The target is the twin-arginine translocation pathway signal protein from Alphaproteobacteria.

Target sequence: MIFDRRSVLFGTAACGMAQLFPAAAWAAIPERRLAFRNLHNSEHIDICYFSGGRFRRDGIAELNHFMRDWRTGETIRMDTSLLDALVHLQAATGADKRAYFTLISGYRSPRTNGRLHRSSSGVASKSQHMLGKAVDIRLKNVRLANLHKAALSLRAGGVGYYPQSNFVHVDTGRVRHW

Starting minibinder sequence: METLSQRIDKIIKELRKLKRFIEKRIAAGEGDKEVLSKILTKVMVMIDSAIGALFKAEDEEKKENGEENQ

Computed backbone of the complex, before any changes:
């Protein structure tokens, strides 16, 4: 009776990950996929980044490219814990698995973040966006308030609520909200 | 004499003022929220495009000043 069958057998096998045990409902899903459309251009992606018990290099590379600082063209390795949090977030909202996020912001290069910080007191000089640990998003056909509530329930990191600009900030830094 | 990047930066500042104006109207429940939200989205896209243009202008100006090998 001690064994927690759900959290050990698939995708979450690493020791230490099992503290959450059971892993989120998506841990019973052997394939992790994310779909996005970029707010600022016509780019879109729908890709598997985890299957067969491992992260897929091609899927990760495609997501890193998609989430690049489109202003400068610069990429970073996006935090895979963030990607997993987004899959869990989508599941927590009850959205159709074919739903997609709208990406308002992904990676911010130091040049971009510095420009935004200089022009606005609301942009931190050491943003989680500069570390590849944050996204600003909304989810197709999910009310923003519901996305926000689901994001808070994850406790995966920071959550910011921006209803006027119609997005939620999610990161994998310290658990906090604003 | 104003440089291209300085001219673009002035436009960015004005677009940010417009963004704040629209945000305040939405927050106050003034006007048609759906229309204002669509306009706000367009303004956000304009700001980002202008920042990209600003960076290109700055890079070109560095070449003109001999700060990069041309």
């Amino acid at each position: 009776m001690i064994f927690d069958r759900r959290s050990v057998l698939f995708g979450t096998a690493a020791c230490g990950m099992a503290q959450l045990f059971p892993a989120a409902a998506w841990a019973a899903i052997p394939e992790r996929r994310l779909a996005f459309r970029n707010l600022h251009n016509s780019e879109h992606i729908d890709i598997c980044y985890f299957s067969g018990g491992r992260f897929r290099r091609d899927g990760i590379a495609e997501l890193n490219h998609f989430m690049r600082d489109w202003r400068t063209g610069e990429t970073i390795r996006m935090d895979t814990s963030l990607l997993d949090a987004l899959v869990h977030l989508q599941a927590a909202t009850g959205a159709d698995k074919r739903a997609y996020f709208t990406l308002i912001s992904g990676y911010r290069s130091p040049r971009t973040n510095g420009r935004l910080h200089r022009s606005s007191s609301g942009v931190a000089s050491k943003s989680q966006h500069m570390l590849g640990k944050a996204v600003d998003i909304r989810l197709k056909n999910v009310r923003l308030a519901n996305l926000h509530k689901a994001a808070l329930s994850l406790r995966a990191g920071g959550v910011g609520y921006y209803p006027q600009s119609n997005f939620v900030h999610v990161d994998t830094g310290r658990v906090r909200h604003w | 004499m104003e440089t291209l990047s300085q001219r673009i930066d002035k436009i960015i500042k004005e677009l940010r003022k417009l963004k704040r104006f629209i945000e305040k109207r939405i927050a106050a429940g003034e006007g048609d929220k759906e229309v204002l939200s669509k306009i706000l989205t367009k303004v956000m896209v304009m700001i980002d495009s202008a920042i990209g243009a600003l960076f290109k202008a700055e890079d070109e100006e560095k070449k003109e000043n001999g700060e990069e090998n041309q």

All structures and binding effects described here were computed, and none was measured.

With E23L/S37Q/L54D, in the first round, predicted binding improved. The binder's Asp54 formed a salt bridge with the target's Arg115, where leucine had only packed, and Gln37 reached the target backbone at Pro163 and Gln164, making hydrogen bonds that the shorter serine had not. Leu23 still lay against target Gln164 but gave up glutamate's hydrogen bond to Ser165. The new polar contacts plausibly outweighed the losses, although no single edit could be credited. This variant became the parent sequence, the design on which further edits were made.

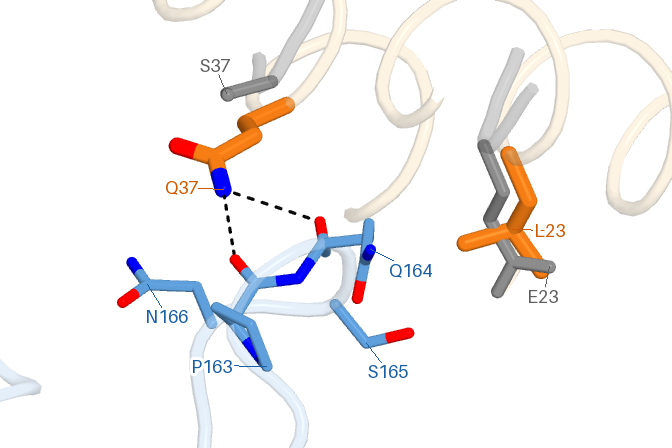
E23L and S37Q beside target Pro163, Gln164, Ser165 and Asn166, with old side chains gray, new ones orange and target residues blue. The close-ups each come from a single predicted structure, whose polar contacts are dashed; a bond that most other predictions lack is treated as absent in the text.

As a result of I12V/E58Q/D59N in round two, predicted affinity fell sharply. The binder's Glu58 and Asp59 had formed salt bridges with target Arg111, and Glu58 also with Arg115, which Ile12 only grazed. The variant could not be placed reliably on the target. Removing negative charge beside these arginines was a likely cause, and the edits were dropped.

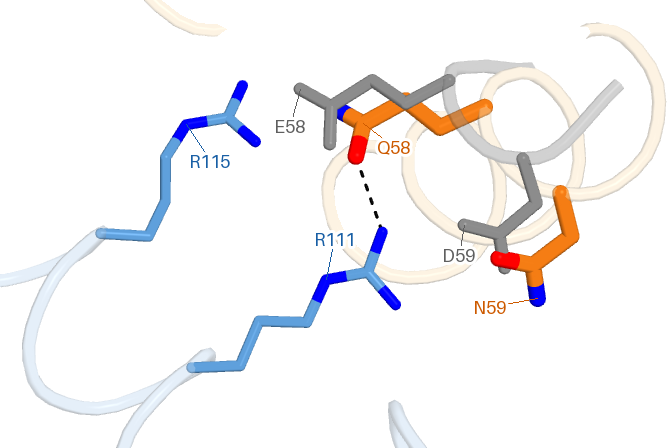
E58Q and D59N with target Arg111 and Arg115.

In round three, the Q37Y/L40Y/D48L variant's modelled grip was looser than before. In the parent sequence, Gln37 had bonded to the target backbone, Leu40 had touched target Ser165, and Asp48 had made polar contacts with target His40 and Arg71. The variant settled in a different pose, with Leu48 against target Phe21, Ile29, Val87 and Ala91, Tyr37 against target Leu20, and Tyr40 without a steady partner. This greasier arrangement apparently did not repay the lost contacts, and it was not kept.

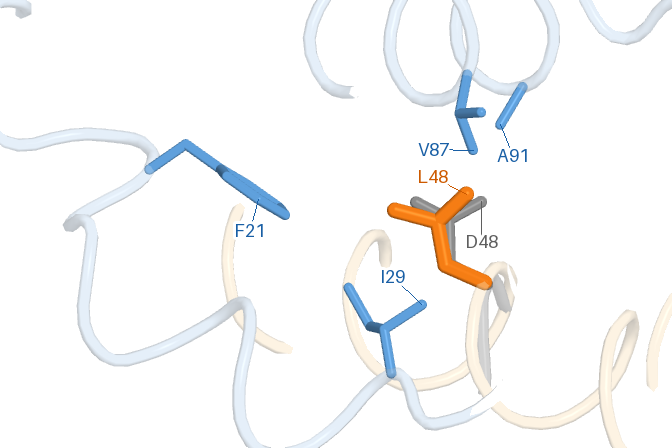
D48L with target Phe21, Ile29, Val87 and Ala91, the old binder laid onto the new pose.

Round four's L40Y/D59F variant was expected to bind far less tightly than the parent sequence, and it had no dependable pose. Phenylalanine could not replace Asp59's salt bridge to target Arg111, and tyrosine may have been too large where Leu40 had met target Ser165. Either edit could have been responsible, and neither was retained.

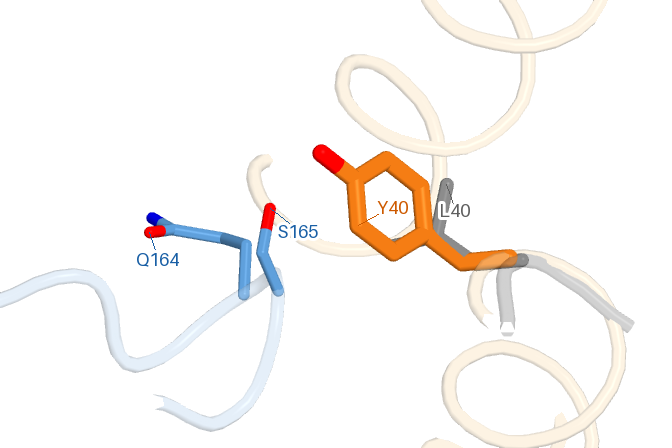
L40Y near target Gln164 and Ser165, the variant laid onto the earlier design's pose.

V45M, alone in round five, greatly weakened predicted binding and was discarded. Val45, on the binder's second helix, had rested against target Leu39, whereas methionine yielded no trustworthy complex. Both side chains are hydrophobic, so the site probably needed valine's compact shape as well.

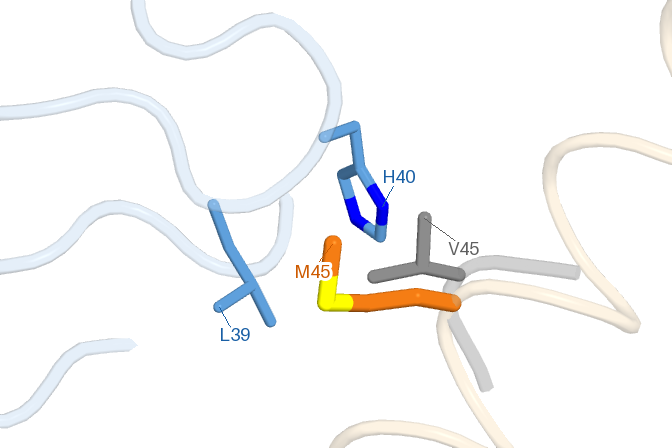
V45M with target Leu39 and His40.

Introduced in round six, L23M/F55D/E58Q was a major setback for predicted binding and was rejected. The binder's Phe55 had nestled among target Arg71, Thr72, Arg111, Thr112 and Arg115, while Glu58 had paired with Arg111 and Arg115, and Leu23 had touched target Gln164. No reliable pose remained. Losing the ring and a nearby charge together seemed the likeliest explanation.

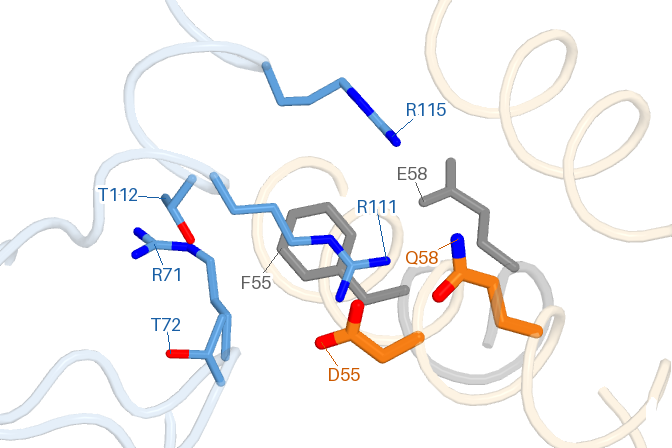
F55D and E58Q with target Arg71, Thr72, Arg111, Thr112 and Arg115, the variant laid onto the earlier design's pose.

With R16F in round seven, computed binding improved. Arg16, on the binder's first helix, had both touched and hydrogen-bonded to target Ser119, and phenylalanine kept only the packing. A neutral, less flexible side chain may have suited this arginine-bearing target helix better, though the contacts alone did not explain the gain. Phe16 joined the parent sequence.

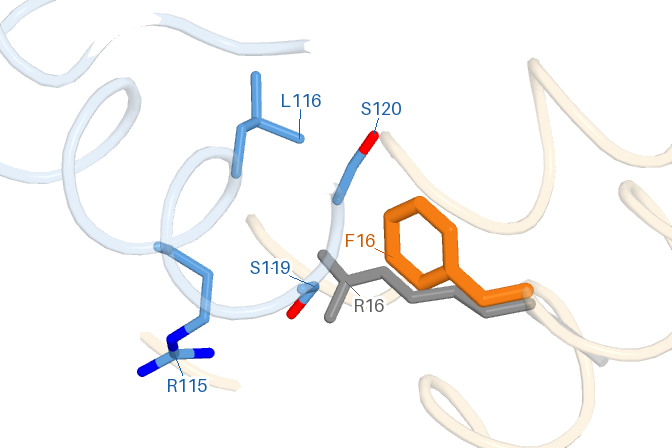
R16F with target Arg115, Leu116, Ser119 and Ser120.

As a result of D48A in round eight, predicted affinity decreased steeply. Alanine still touched target His40 and Trp70 but lost aspartate's packing and salt bridge with Arg71. This single edit suggested that the charge pair was an anchor of the interface, and Asp48 stayed.

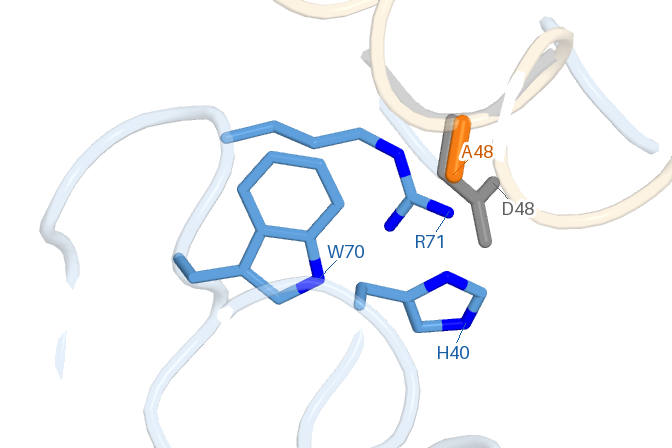
D48A with target His40, Trp70 and Arg71.

In round nine, the T41S variant's modelled grip was about as tight as before. The binder's Thr41 had leaned on target Leu39, while serine, a methyl group smaller, only brushed target Leu39 and Arg138. That methyl apparently contributed little, and the parent sequence was left unchanged.

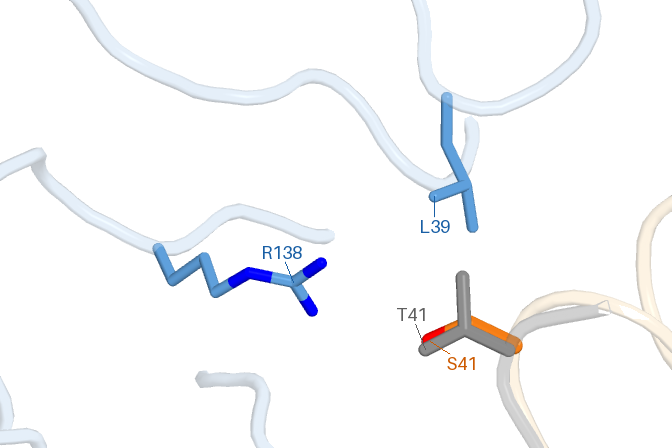
T41S with target Leu39 and Arg138.

Round ten's T41L variant was expected to bind less tightly than the parent sequence. Leucine contacted target Leu39 just as threonine had, so the contacts offered no clear reason. Taken with the serine result, this hinted that the position preferred a small or polar side chain. Thr41 was retained.

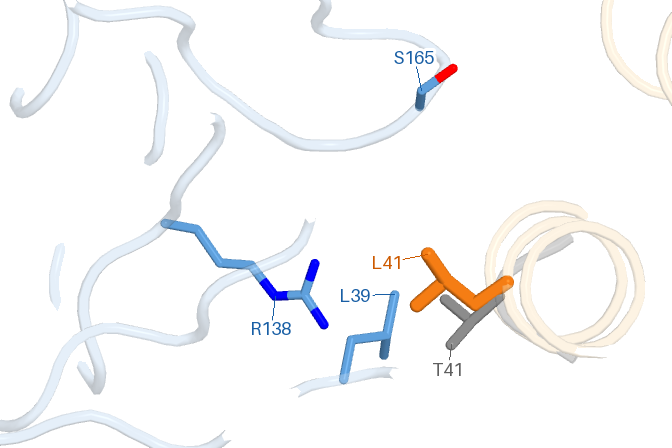
T41L with target Leu39, Arg138 and Ser165.

D54W, in round eleven, weakened predicted binding and was not adopted. Tryptophan lay against target Arg115 in place of aspartate's salt bridge. Aromatic rings often pair well with arginine, but opposite charge seemed more valuable here, in keeping with the first round's exchange of leucine for aspartate.

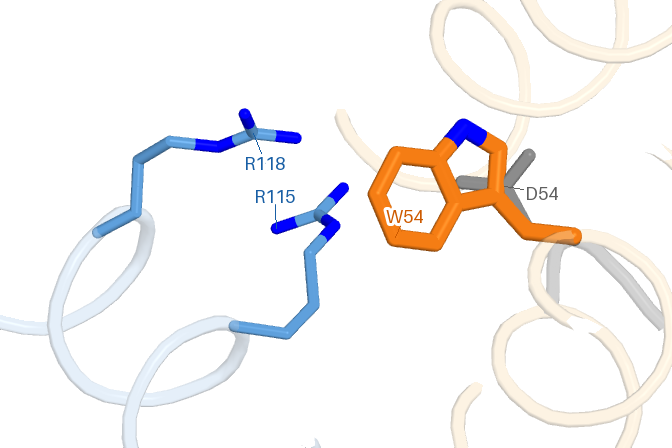
D54W with target Arg115 and Arg118.

Introduced in round twelve, F55N was a severe setback for computed binding, leaving no credible pose. The small, polar asparagine presumably could not cover the surface that the ring had spanned across target Arg71, Thr72, Arg111 and Thr112. Unlike round six, this round isolated the binder's Phe55, which was kept.

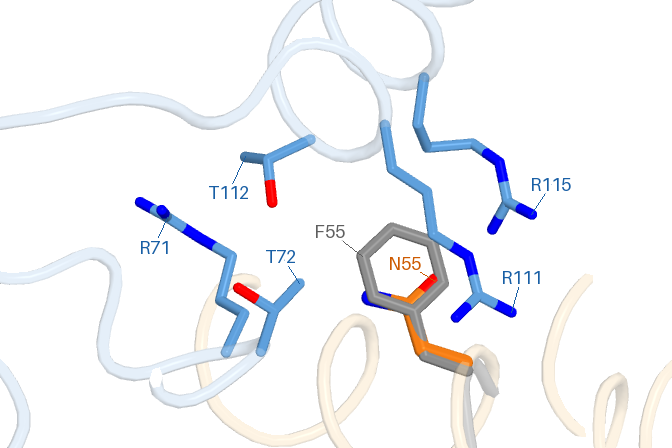
F55N with target Arg71, Thr72, Arg111, Thr112 and Arg115, the variant laid onto the earlier design's pose.

With L23E/L40V in round thirteen, predicted binding improved. The binder's restored Glu23 regained its hydrogen bond to target Ser165, and the smaller Val40 touched that serine as leucine had. Binder Ala27 came against target Gln164, while Gln37 lost its bond to that residue's backbone. The pair appeared to fit this polar loop better, though their contributions could not be separated. Both edits entered the parent sequence.

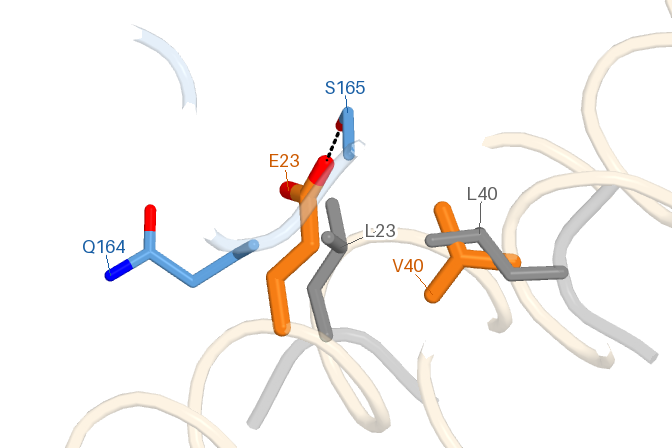
L23E and L40V with target Gln164 and Ser165.

As a result of E23Y/Q37Y in round fourteen, predicted affinity dropped greatly. Tyr37 preserved glutamine's contacts with target Pro163 and Asn166, but Tyr23 lay on Pro163 and Gln164 without the hydrogen bond to Ser165. The binder's Ile26, Ala27 and Val40 also lost touch with this loop, suggesting that the bulky rings held it away. Neither edit was carried forward.

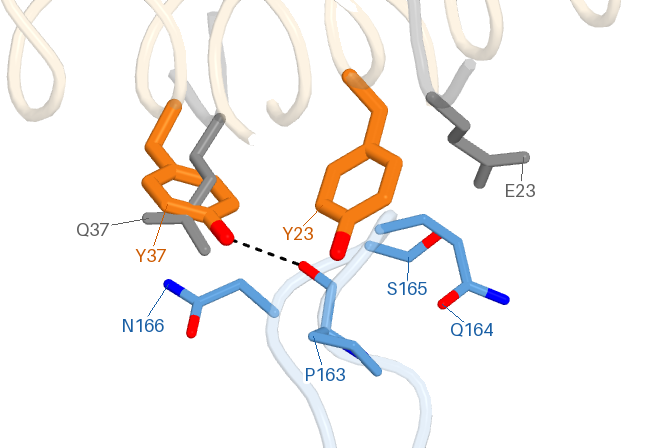
E23Y and Q37Y with target Pro163, Gln164, Ser165 and Asn166.

In round fifteen, the E23P variant's modelled grip was far looser than before, and its placement was uncertain. Proline could not supply glutamate's hydrogen bond to target Ser165. Lacking a backbone amide hydrogen, it may also have distorted the binder's first helix. Glu23 remained.

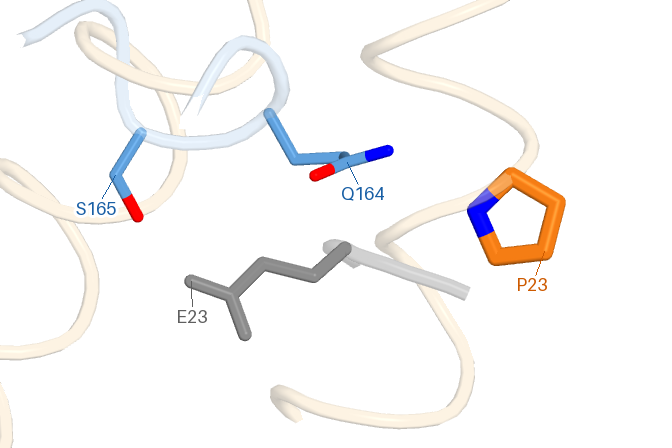
E23P near target Gln164 and Ser165, the variant laid onto the earlier design's pose.

Round sixteen's D9Q variant was expected to bind about as well as the parent sequence, and it was not taken forward. Asp9's salt bridge to target Arg115 became simple packing, binder Ile51 lost contact with that arginine, and binder Lys13 met target Ser119. The charge was perhaps dispensable because the binder's Asp54 also paired with Arg115.

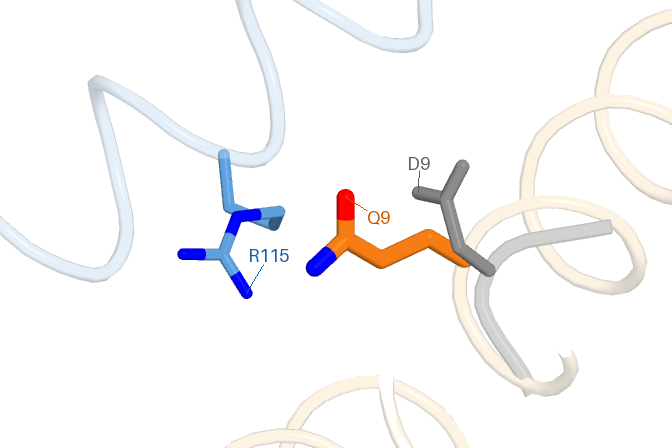
D9Q with target Arg115.

F55V, in round seventeen, weakened predicted binding and was set aside. Valine reached only target Thr72, giving up the rest of phenylalanine's packing and a backbone hydrogen bond with target Arg111. The loss was milder than with asparagine, suggesting that hydrophobic character helped but could not replace the ring's breadth.

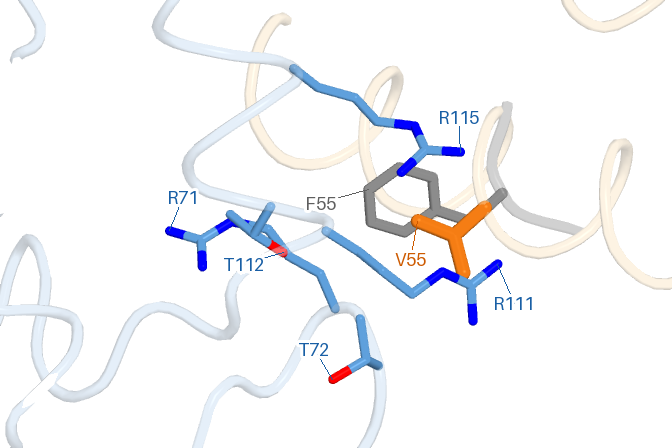
F55V with target Arg71, Thr72, Arg111, Thr112 and Arg115.

Introduced in round eighteen, I51Y was a setback for predicted binding and was not kept. Tyrosine maintained isoleucine's packing against target Arg115 and Leu116 and added a hydrogen bond to Ser119, but no longer touched Arg71. The new bond apparently did not compensate for isoleucine's fit.

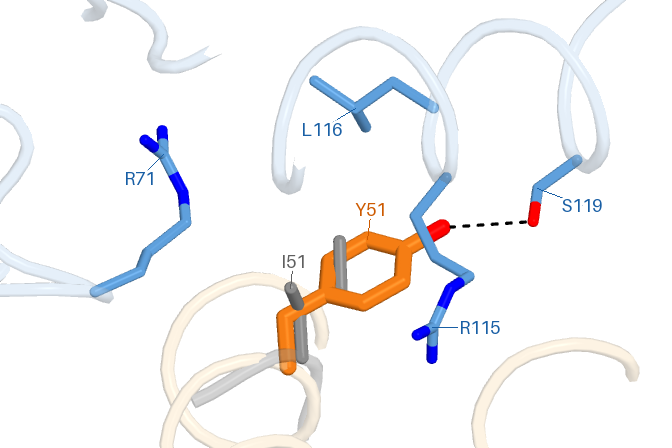
I51Y with target Arg71, Arg115, Leu116 and Ser119.

The best design overall came from round thirteen. It differed from the start by R16F/S37Q/L40V/L54D and was predicted to bind far better, through a confidently modelled interface.

Final sequence: METLSQRIDKIIKELFKLKRFIEKRIAAGEGDKEVLQKIVTKVMVMIDSAIGADFKAEDEEKKENGEENQ

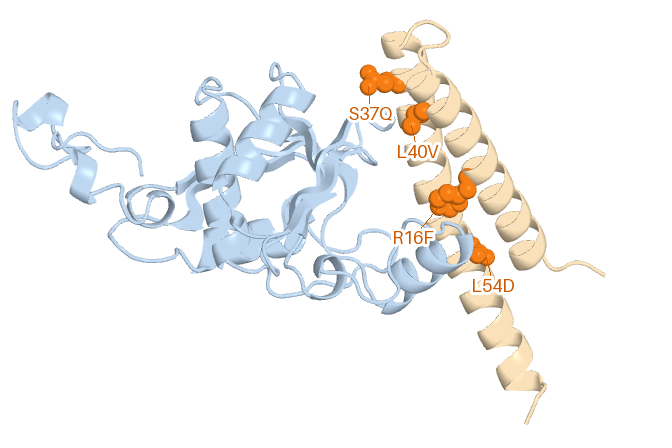
The whole final complex, with the target pale blue, the binder pale orange and side chains that differ from the start as orange spheres.

The predictions favored a binder whose second helix met the target's arginines with both negative charge and close packing. Asp48 paired with target Arg71 and Asp54 with target Arg115, while Glu58 and Asp59, tested only alongside other edits, paired with target Arg111. Among these acids, binder position 55 did best with an aromatic ring, and positions 45 and 51 with branched aliphatic side chains. Position 41 accepted threonine or serine. On the first helix, phenylalanine was preferred to arginine at position 16, and the charge at position 9 was optional.

At the target loop around Gln164 and Ser165, the favored combination was hydrogen bonding from the binder's Glu23 and Gln37 with a compact Val40. The predictions argued against tyrosines facing that loop, proline at position 23, longer side chains at positions 41, 45 and 51, a smaller residue in place of Phe55, and removal of the second helix's arginine-facing acids.